# A minibinder for the nitrate reductase delta chain of Desulfitobacterium

The binder covers a surface of the Desulfitobacterium nitrate reductase delta chain formed mainly by two helices near the N-terminus and the loop between them. Nonpolar and aromatic side chains lie there among acidic ones, and residues from later in the chain border the patch.

Target sequence: MNKKDVFCLLAYLLQYPQADWIDPEELRREAENWEEGDTRSRLNLFVDYLQSAPLNVLQENFVETFDFSKKTTLYLLYPQYGEEPKRVEVLQELIQEYQKAGLLIGQELPDYLPLVLEALSNVAIDRGRIILKPVYAGLQYLHDQLVKMNSPYALLLEVCLSSIHSLFGEIGGVTAT

Starting binder, 67 residues: SLMEEKIEQLREAFESGDQERAKEVVDEVVRSKDLSLQEKIKIKMAAKAILASLPEEEQEKFYFLPL

Predicted structure:
């Protein structure tokens, strides 16, 4: 398994649940074959979550987690900037980096976490670090909020953060103001 | 590769507006025993990106697909 493949998997898992492409048994086999033990354990726990309820309940949980709460939004720049002009400036910078990487700019704003993860799965280390820099504080904030709500999605953010450290190293200093 | 073949088949179907062919290819990918989980995800992501690159009218022809 290529380590960048984890970002591809996370991008898939952090979207509105559907039953159509990959079933939980397929995900279980992939998780059990993951070489790094902490990642394997967390992915297995998330598969346990996916098998714990019918699809409509999983869908309701997703909407309650990511659509109803501004603290756990998947739009990584929103908690810091809201609708301020500074957010637009950062979004424009991300669009330019996606274009340099040959990524299609589609239906979502570029700070949408699944889109960021798709980019990380397809770019060289140096470009990945450039993309991560403006959104990394938002990613850490999202993880903190998911932990506070005991969300199963905190498991995915833990995998995300550990994989980022493993592949991209330390992402520049985070401005805490 | 089989993944690249499926992506090209979907591109051709989307660009020609061939709804039936697109559904056929998606079904083949989903049920395939020769594609890995990662390959299925990559095909789905590529399909979404290809479709998003088309005029909105053409995109609407394929709203029935689980993308």
């Amino acid at each position: 398994m290529n380590k960048k493949d984890v970002f591809c998997l996370l991008a898939y898992l952090l979207q509105y649940p559907q039953a159509d492409w990959i079933d939980p048994e397929e995900l279980r086999r992939e998780a059990e074959n993951w070489e790094e033990g902490d990642t394997r354990s967390r992915l297995n726990l998330f598969v346990d979550y996916l098998q714990s309820a019918p699809l409509n309940v999983l869908q309701e949980n997703f909407v309650e987690t990511f659509d109803f709460s501004k603290k756990t939004t998947l739009y990584l720049l929103y908690p810091q900037y809201g609708e301020e002009p500074k957010r637009v400036e950062v979004l424009q910078e991300l669009i330019q980096e996606y274009q340099k990487a040959g990524l299609l700019i589609g239906q979502e704003l570029p700070d949408y976490l699944p889109l960021v993860l798709e980019a990380l799965s397809n770019v060289a280390i140096d470009r990945g670090r450039i993309i991560l820099k403006p959104v990394y504080a938002g990613l850490q904030y999202l993880h903190d909020q998911l932990v506070k709500m005991n969300s199963p999605y905190a498991l995915l953010l833990e995998v995300c953060l550990s994989s980022i450290h493993s592949l991209f190293g330390e992402i520049g200093g985070v401005t805490a103001t | 590769s089989l993944m690249e073949e499926k992506i090209e088949q979907l591109r051709e179907a989307f660009e020609s507006g061939d709804q039936e062919r697109a559904k056929e290819v998606v079904d083949e990918v989903v049920r395939s025993k020769d594609l890995s989980l990662q390959e299925k995800i990559k095909i789905k992501m590529a399909a979404k990106a290809i479709l998003a690159s088309l005029p909105e009218e053409e995109q609407e022809k394929f709203y029935f697909l689980p993308l």

All structures and outcomes here come from computer prediction, not from an assay. Each candidate carries one mutation and is compared with the reference, the best design up to that point.

## Along the binder's helix 3

Candidate 1, I41E, is predicted to be severely damaging. In the starting design, binder I41 nestles among target C8, L9, Y12 and I22, which come from both the first helix and the loop after it. With glutamate, the model cannot place the binder with confidence. The likely reason is the cost of burying a charge among largely nonpolar side chains, which give it little in exchange for the water it loses.

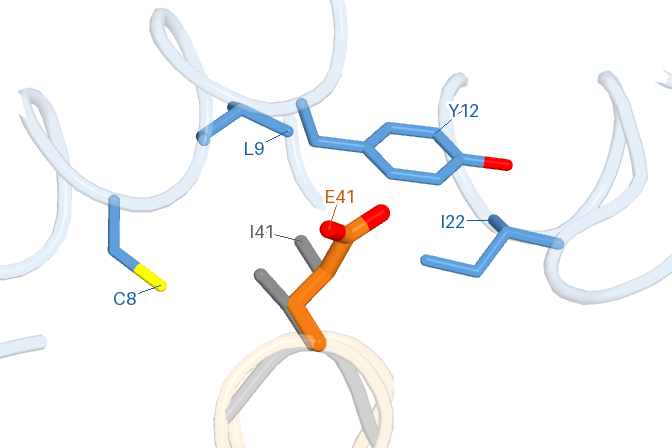
I41E laid onto the earlier design's pose near target C8, L9, Y12 and I22, with the old side chain in gray, the new one in orange and target residues in blue. Throughout, dashed lines are the polar contacts of just the one model drawn; the text follows the consensus of the predictions, so the two can differ.

Candidate 2, A49V, leaves the modelled interaction about unchanged. The binder's alanine rests against target L104, whereas valine only grazes L104 and G106. Nearby, binder A52 gains a backbone hydrogen bond to target Q107. This edge seems to accommodate a slightly larger nonpolar group without rewarding it, and the starting design remains the reference.

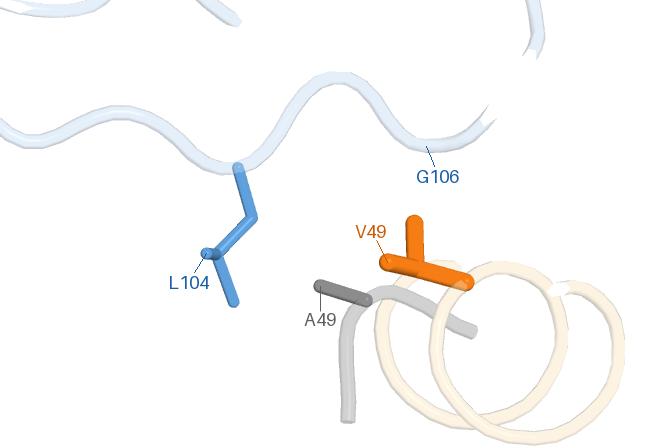
A49V beside target L104 and G106.

With I43V, candidate 3, the modelled interaction gets stronger. Binder I43 lies against target W21, but the shorter valine has no consistent partner, and binder V26, V29 and V30 also lose their packing on that tryptophan. Binder K44, meanwhile, gains a hydrogen bond to target Y12. Removing a methyl group may let the helix settle differently, though the contacts alone do not clearly explain the gain. I43V is carried forward into the reference.

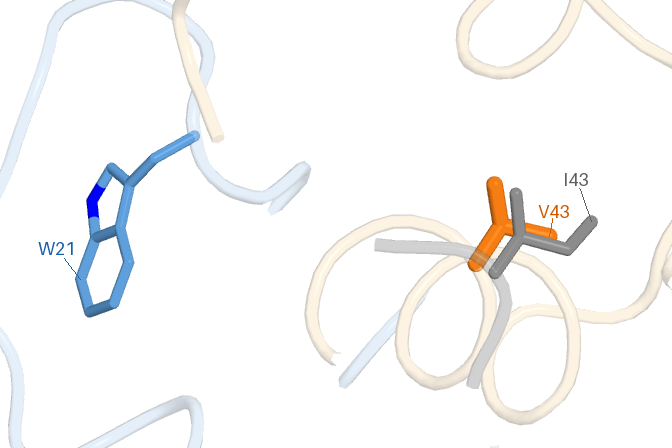
I43V beside target W21.

## Contacts with the target's N-terminal helices

Candidate 4 introduces Q38H, which is predicted to be damaging. Binder Q38 lies against target D5 and forms a hydrogen bond to its backbone. Histidine also forms a hydrogen bond with D5 and adds packing on target C8, so the loss is not a simple shortage of contacts. A rigid ring may fit this spot less comfortably than a flexible amide. Glutamine stays.

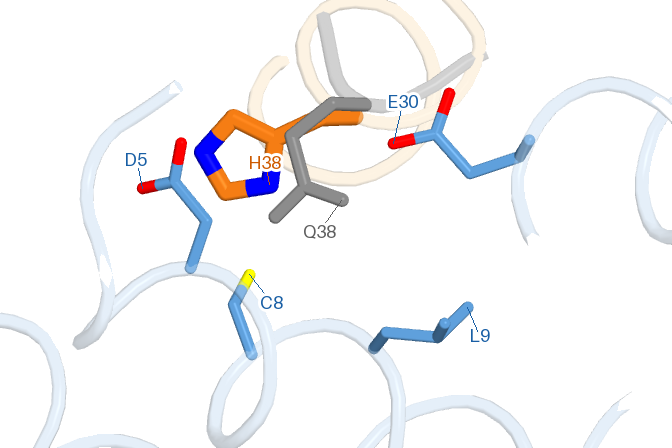
Q38H with target D5, C8, L9 and E30.

In candidate 5, K44I, the modelled interaction gets weaker. The binder's lysine both packs against target Y12 and forms a hydrogen bond to it. Isoleucine touches target Y12, W21 and I22, and binder V26, V29 and V30 return to W21, but the hydrogen bond is gone. Since wider nonpolar contact does not compensate, the position may prefer a side chain with longer reach and a polar tip. The mutation is dropped.

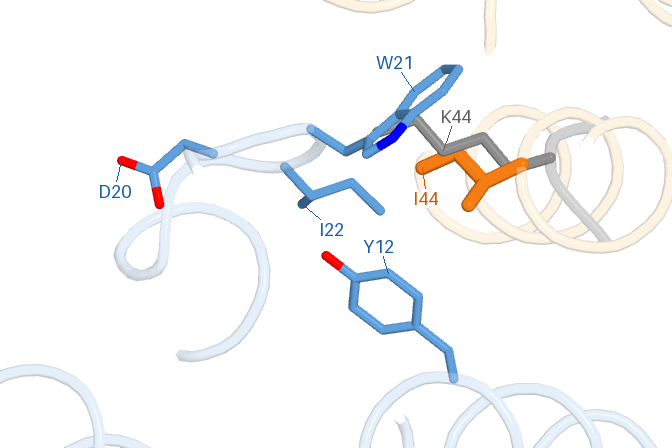
K44I with target Y12, D20, W21 and I22.

L37K, candidate 6, is predicted to be highly damaging. Binder L37 sits against E26, L27 and E30 on the target's second helix, and the lysine variant yields no reliable binding arrangement. Two nearby glutamates might seem to invite a positive charge. However, leucine probably works by covering L27 and the hydrocarbon stems of those glutamates, a role that lysine fills poorly. The reference keeps L37.

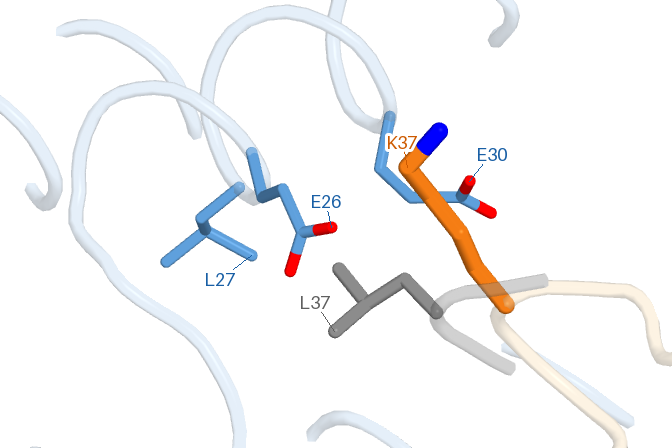
L37K near target E26, L27 and E30.

## Around the rim of the interface

The modelled interaction weakens with P66D, candidate 7. Binder P66, in the C-terminal loop, only brushes target Q18 and A19, and aspartate just skims Q18. Elsewhere, binder V26, V29 and V30 regain target W21, while binder K44 loses both its hydrogen bond and its packing with target Y12. Proline may help by restraining the tail, and an acid may be unwelcome near target D20. Proline is retained.

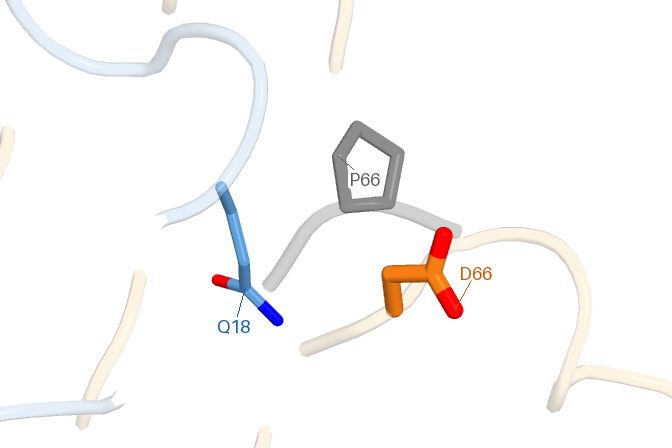
P66D near target Q18, with the old binder laid onto the new pose.

Candidate 8, K42Q, is predicted to be damaging. Binder K42 forms a salt bridge with target D5, whereas the neutral, shorter glutamine makes only glancing contact with D5 and C8. Loss of the charge pairing is the simplest explanation, and the lysine stays.

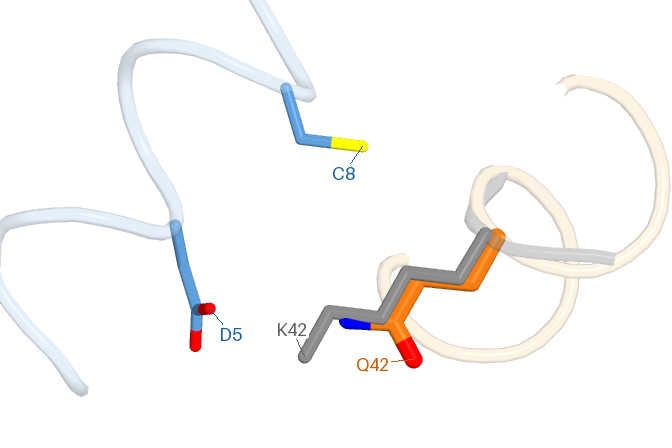
K42Q beside target D5 and C8.

S53D, candidate 9, is predicted to be tolerated, with no clear gain or loss. Binder S53 has no lasting contact with the target, and aspartate comes only just within reach of target L104. The new charge presumably stays in water, where it costs little and adds little. The reference is unchanged.

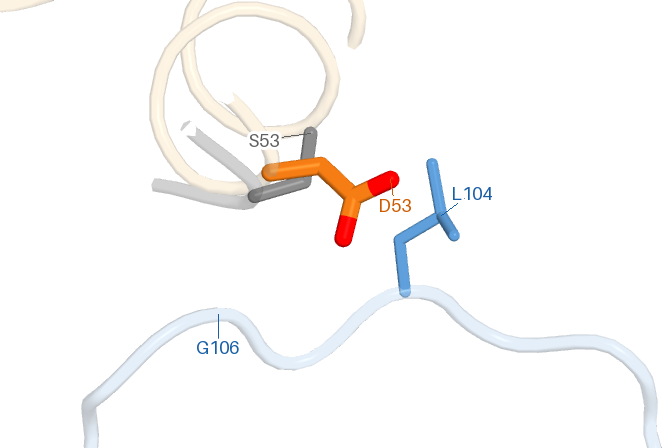
S53D near target L104 and G106.

For candidate 10, K42Y, the modelled interaction gets far weaker. The reference has the salt bridge from binder K42 to target D5, but with tyrosine no trustworthy complex emerges. Like glutamine, tyrosine removes the positive charge. Its bulky ring may also crowd the target's first helix, which would account for the larger penalty. The mutation is discarded.

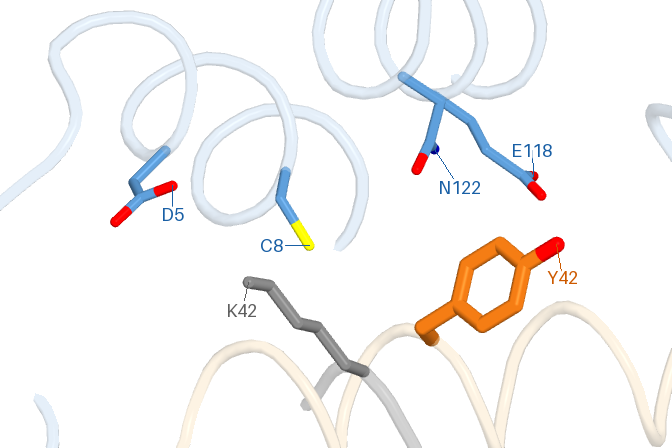
K42Y with target D5, C8, E118 and N122.

## Target Y12, W21 and the outlying loop

Candidate 11, M45F, is predicted to be advantageous. Binder M45 lies across target C8, A11 and Y12. Phenylalanine keeps A11 and Y12 and reaches target E118 in place of C8. The binder shifts as well, bringing its V26, V29 and V30 back onto target W21 while giving up the K42 salt bridge to target D5 and the K44 hydrogen bond to target Y12.

A broad, rigid ring plausibly covers this patch better than methionine, and together with the restored tryptophan packing it seems to outweigh the lost polar bonds. The reference now carries I43V and M45F.

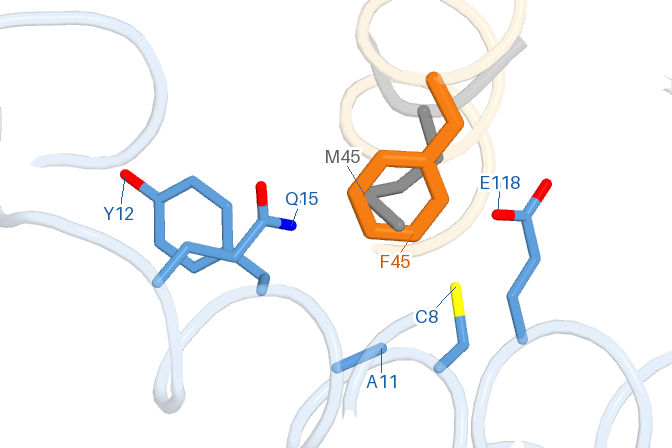
M45F with target C8, A11, Y12, Q15 and E118.

V26L, candidate 12, makes the modelled interaction weaker. Binder V26, on helix 2, packs against target W21, yet the larger leucine holds no stable contact with the target. Helix 3 is affected too: binder L37 and K40 lose target I22, and K42 trades packing on target C8 for a salt bridge with D5. New packing of binder Q38 on target E30 and of F45 on target C8 does not make up the difference. The extra bulk may disturb how the binder's helices sit around the target loop, so valine stays.

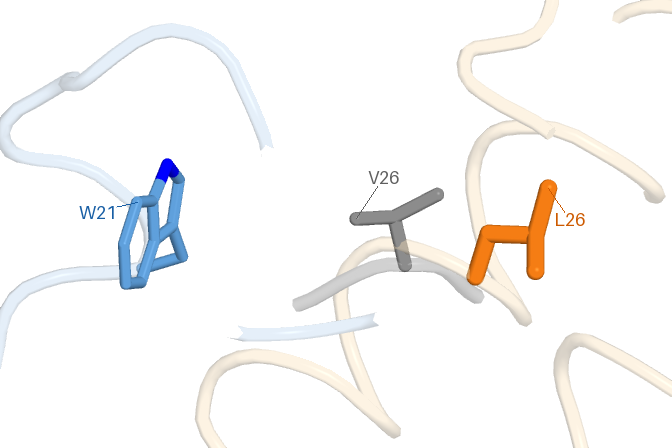
V26L near target W21.

Candidate 13, Q59E, is predicted to be tolerated but brings no clear benefit. Binder Q59, on helix 4, has only a fleeting contact with target Q107, and glutamate has no regular partner. A salt bridge between binder K44 and target D20 also disappears without evident cost. Position 59 appears peripheral, and the reference stands.

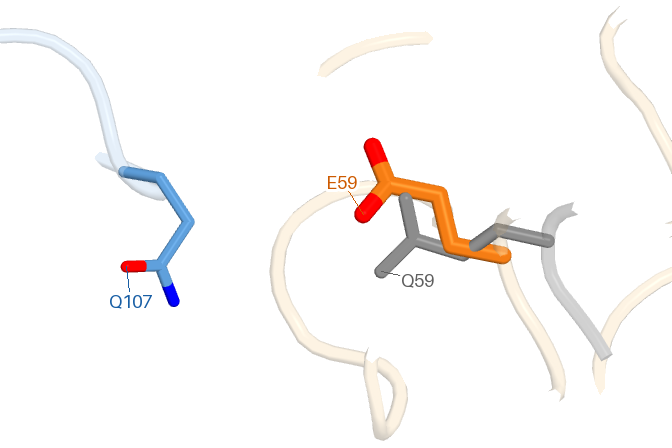
Q59E near target Q107.

## The region around target Q15

In candidate 14, K44Y, the modelled interaction gets stronger. Binder K44 here packs on target Y12 and W21 and pairs with D20. Tyrosine gives up the salt bridge, keeps both aromatic neighbours and extends to target Q15. Binder F45 also reaches Q15, while binder K40 gains a backbone hydrogen bond to target W21 and packing on E26. The hydrogen bonds from binder Q38 to target E30 and from binder K48 to target Q15 are lost, as is the packing of binder K42 on target C8.

Unlike the isoleucine tried earlier, tyrosine offers long reach and a polar tip along with a flat ring, which may be why it suits a partly polar site flanked by aromatics. K44Y joins I43V and M45F in the reference.

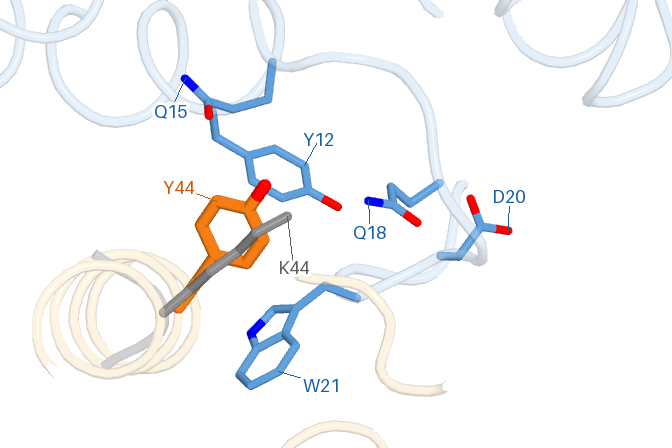
K44Y with target Y12, Q15, Q18, D20 and W21.

A49E, candidate 15, is predicted to be damaging. The snug contact of binder A49 with target L104 becomes marginal with glutamate. Valine also loosens this contact but is tolerated, so the penalty more likely comes from putting a long, charged side chain next to a leucine. Alanine is kept.

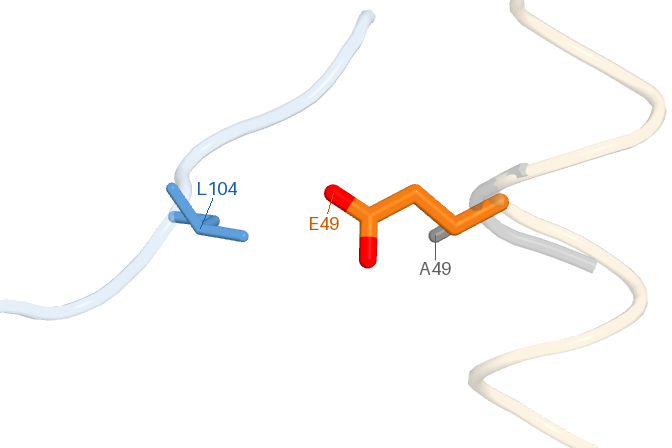
A49E beside target L104.

Candidate 16, K48S, greatly weakens the modelled interaction. Binder K48 only lightly touches target Q15 in the reference. Serine makes no dependable contact, and binder Y44 loses its packing on Q15 as well. These small changes do not fully explain so large a drop. Lysine may support the tyrosine, favour the helix more than serine does, or complement the acidic target from a distance. It stays in the reference.

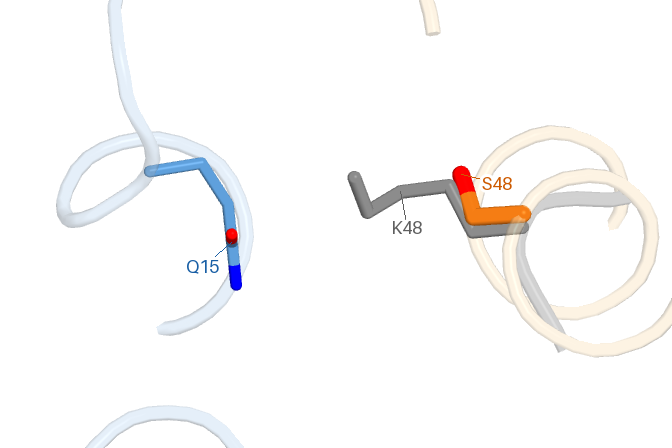
K48S near target Q15.

Y44M, candidate 17, is predicted to be severely damaging. Binder Y44 spans target Y12, Q15 and W21, whereas methionine holds on to none of them. The binder shifts, its V26 and V29 come off target W21, and its L37 loses target E26. As with isoleucine, a nonpolar side chain is not enough here, and the tyrosine appears to help seat the whole binder. The mutation is not kept.

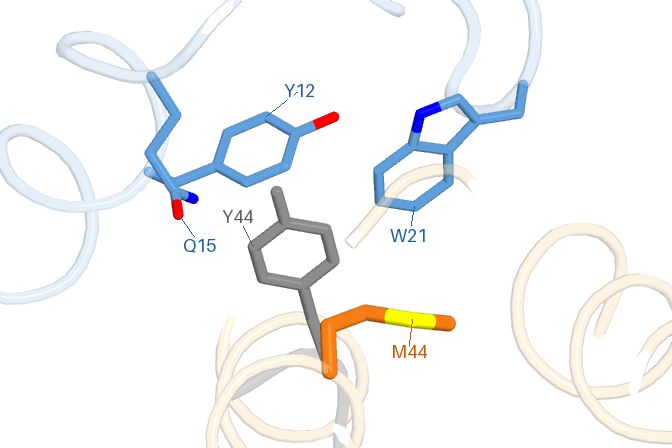
Y44M with target Y12, Q15 and W21.

## The resulting complex

The best design overall is candidate 14, which combines I43V, K44Y and M45F. Its interface is modelled with confidence, and its predicted interaction is far stronger than that of the starting design.

Final binder: SLMEEKIEQLREAFESGDQERAKEVVDEVVRSKDLSLQEKIKVYFAAKAILASLPEEEQEKFYFLPL

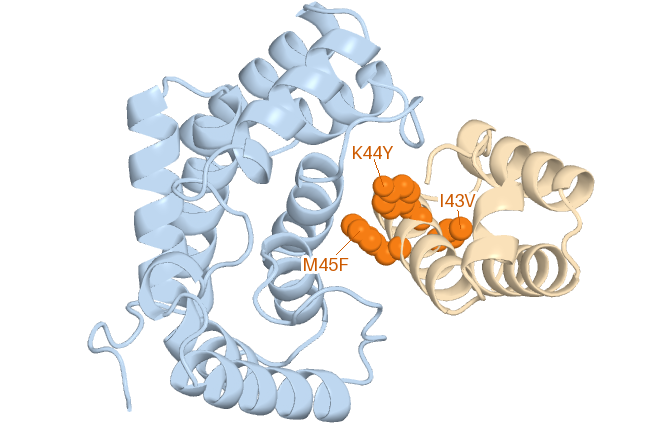
The whole final complex, with the target in pale blue, the binder in pale orange and the side chains that differ from the start as orange spheres.

## What the target wants from a binder

The predictions favor an interface carried by the binder's helix 3. It needs nonpolar side chains at two positions: L37 against target I22, E26, L27 and E30, and I41 among target C8, L9, Y12 and I22. Aromatics do best a turn further on, with Y44 across target Y12, Q15 and W21, and F45 across target A11, Y12, Q15 and E118. Compact valines at binder positions 26 and 43 pack on target W21, alongside the untested V29 and V30.

Around this core, the predictions favor keeping binder Q38 by target D5, lysines at 42 and 48, a small nonpolar residue at 49 by target L104, and proline at 66. Binder K40, also untested, pairs with target E26. Positions 53 and 59 each accept an acid without benefit.

The changes to avoid are lysine at 37, acids at 41, 49 or 66, leucine at 26, histidine at 38, glutamine or tyrosine at 42, isoleucine or methionine at 44, and serine at 48. Although the target surface is acidic, the predicted gains appear to owe more to well-fitted packing than to added charge pairs.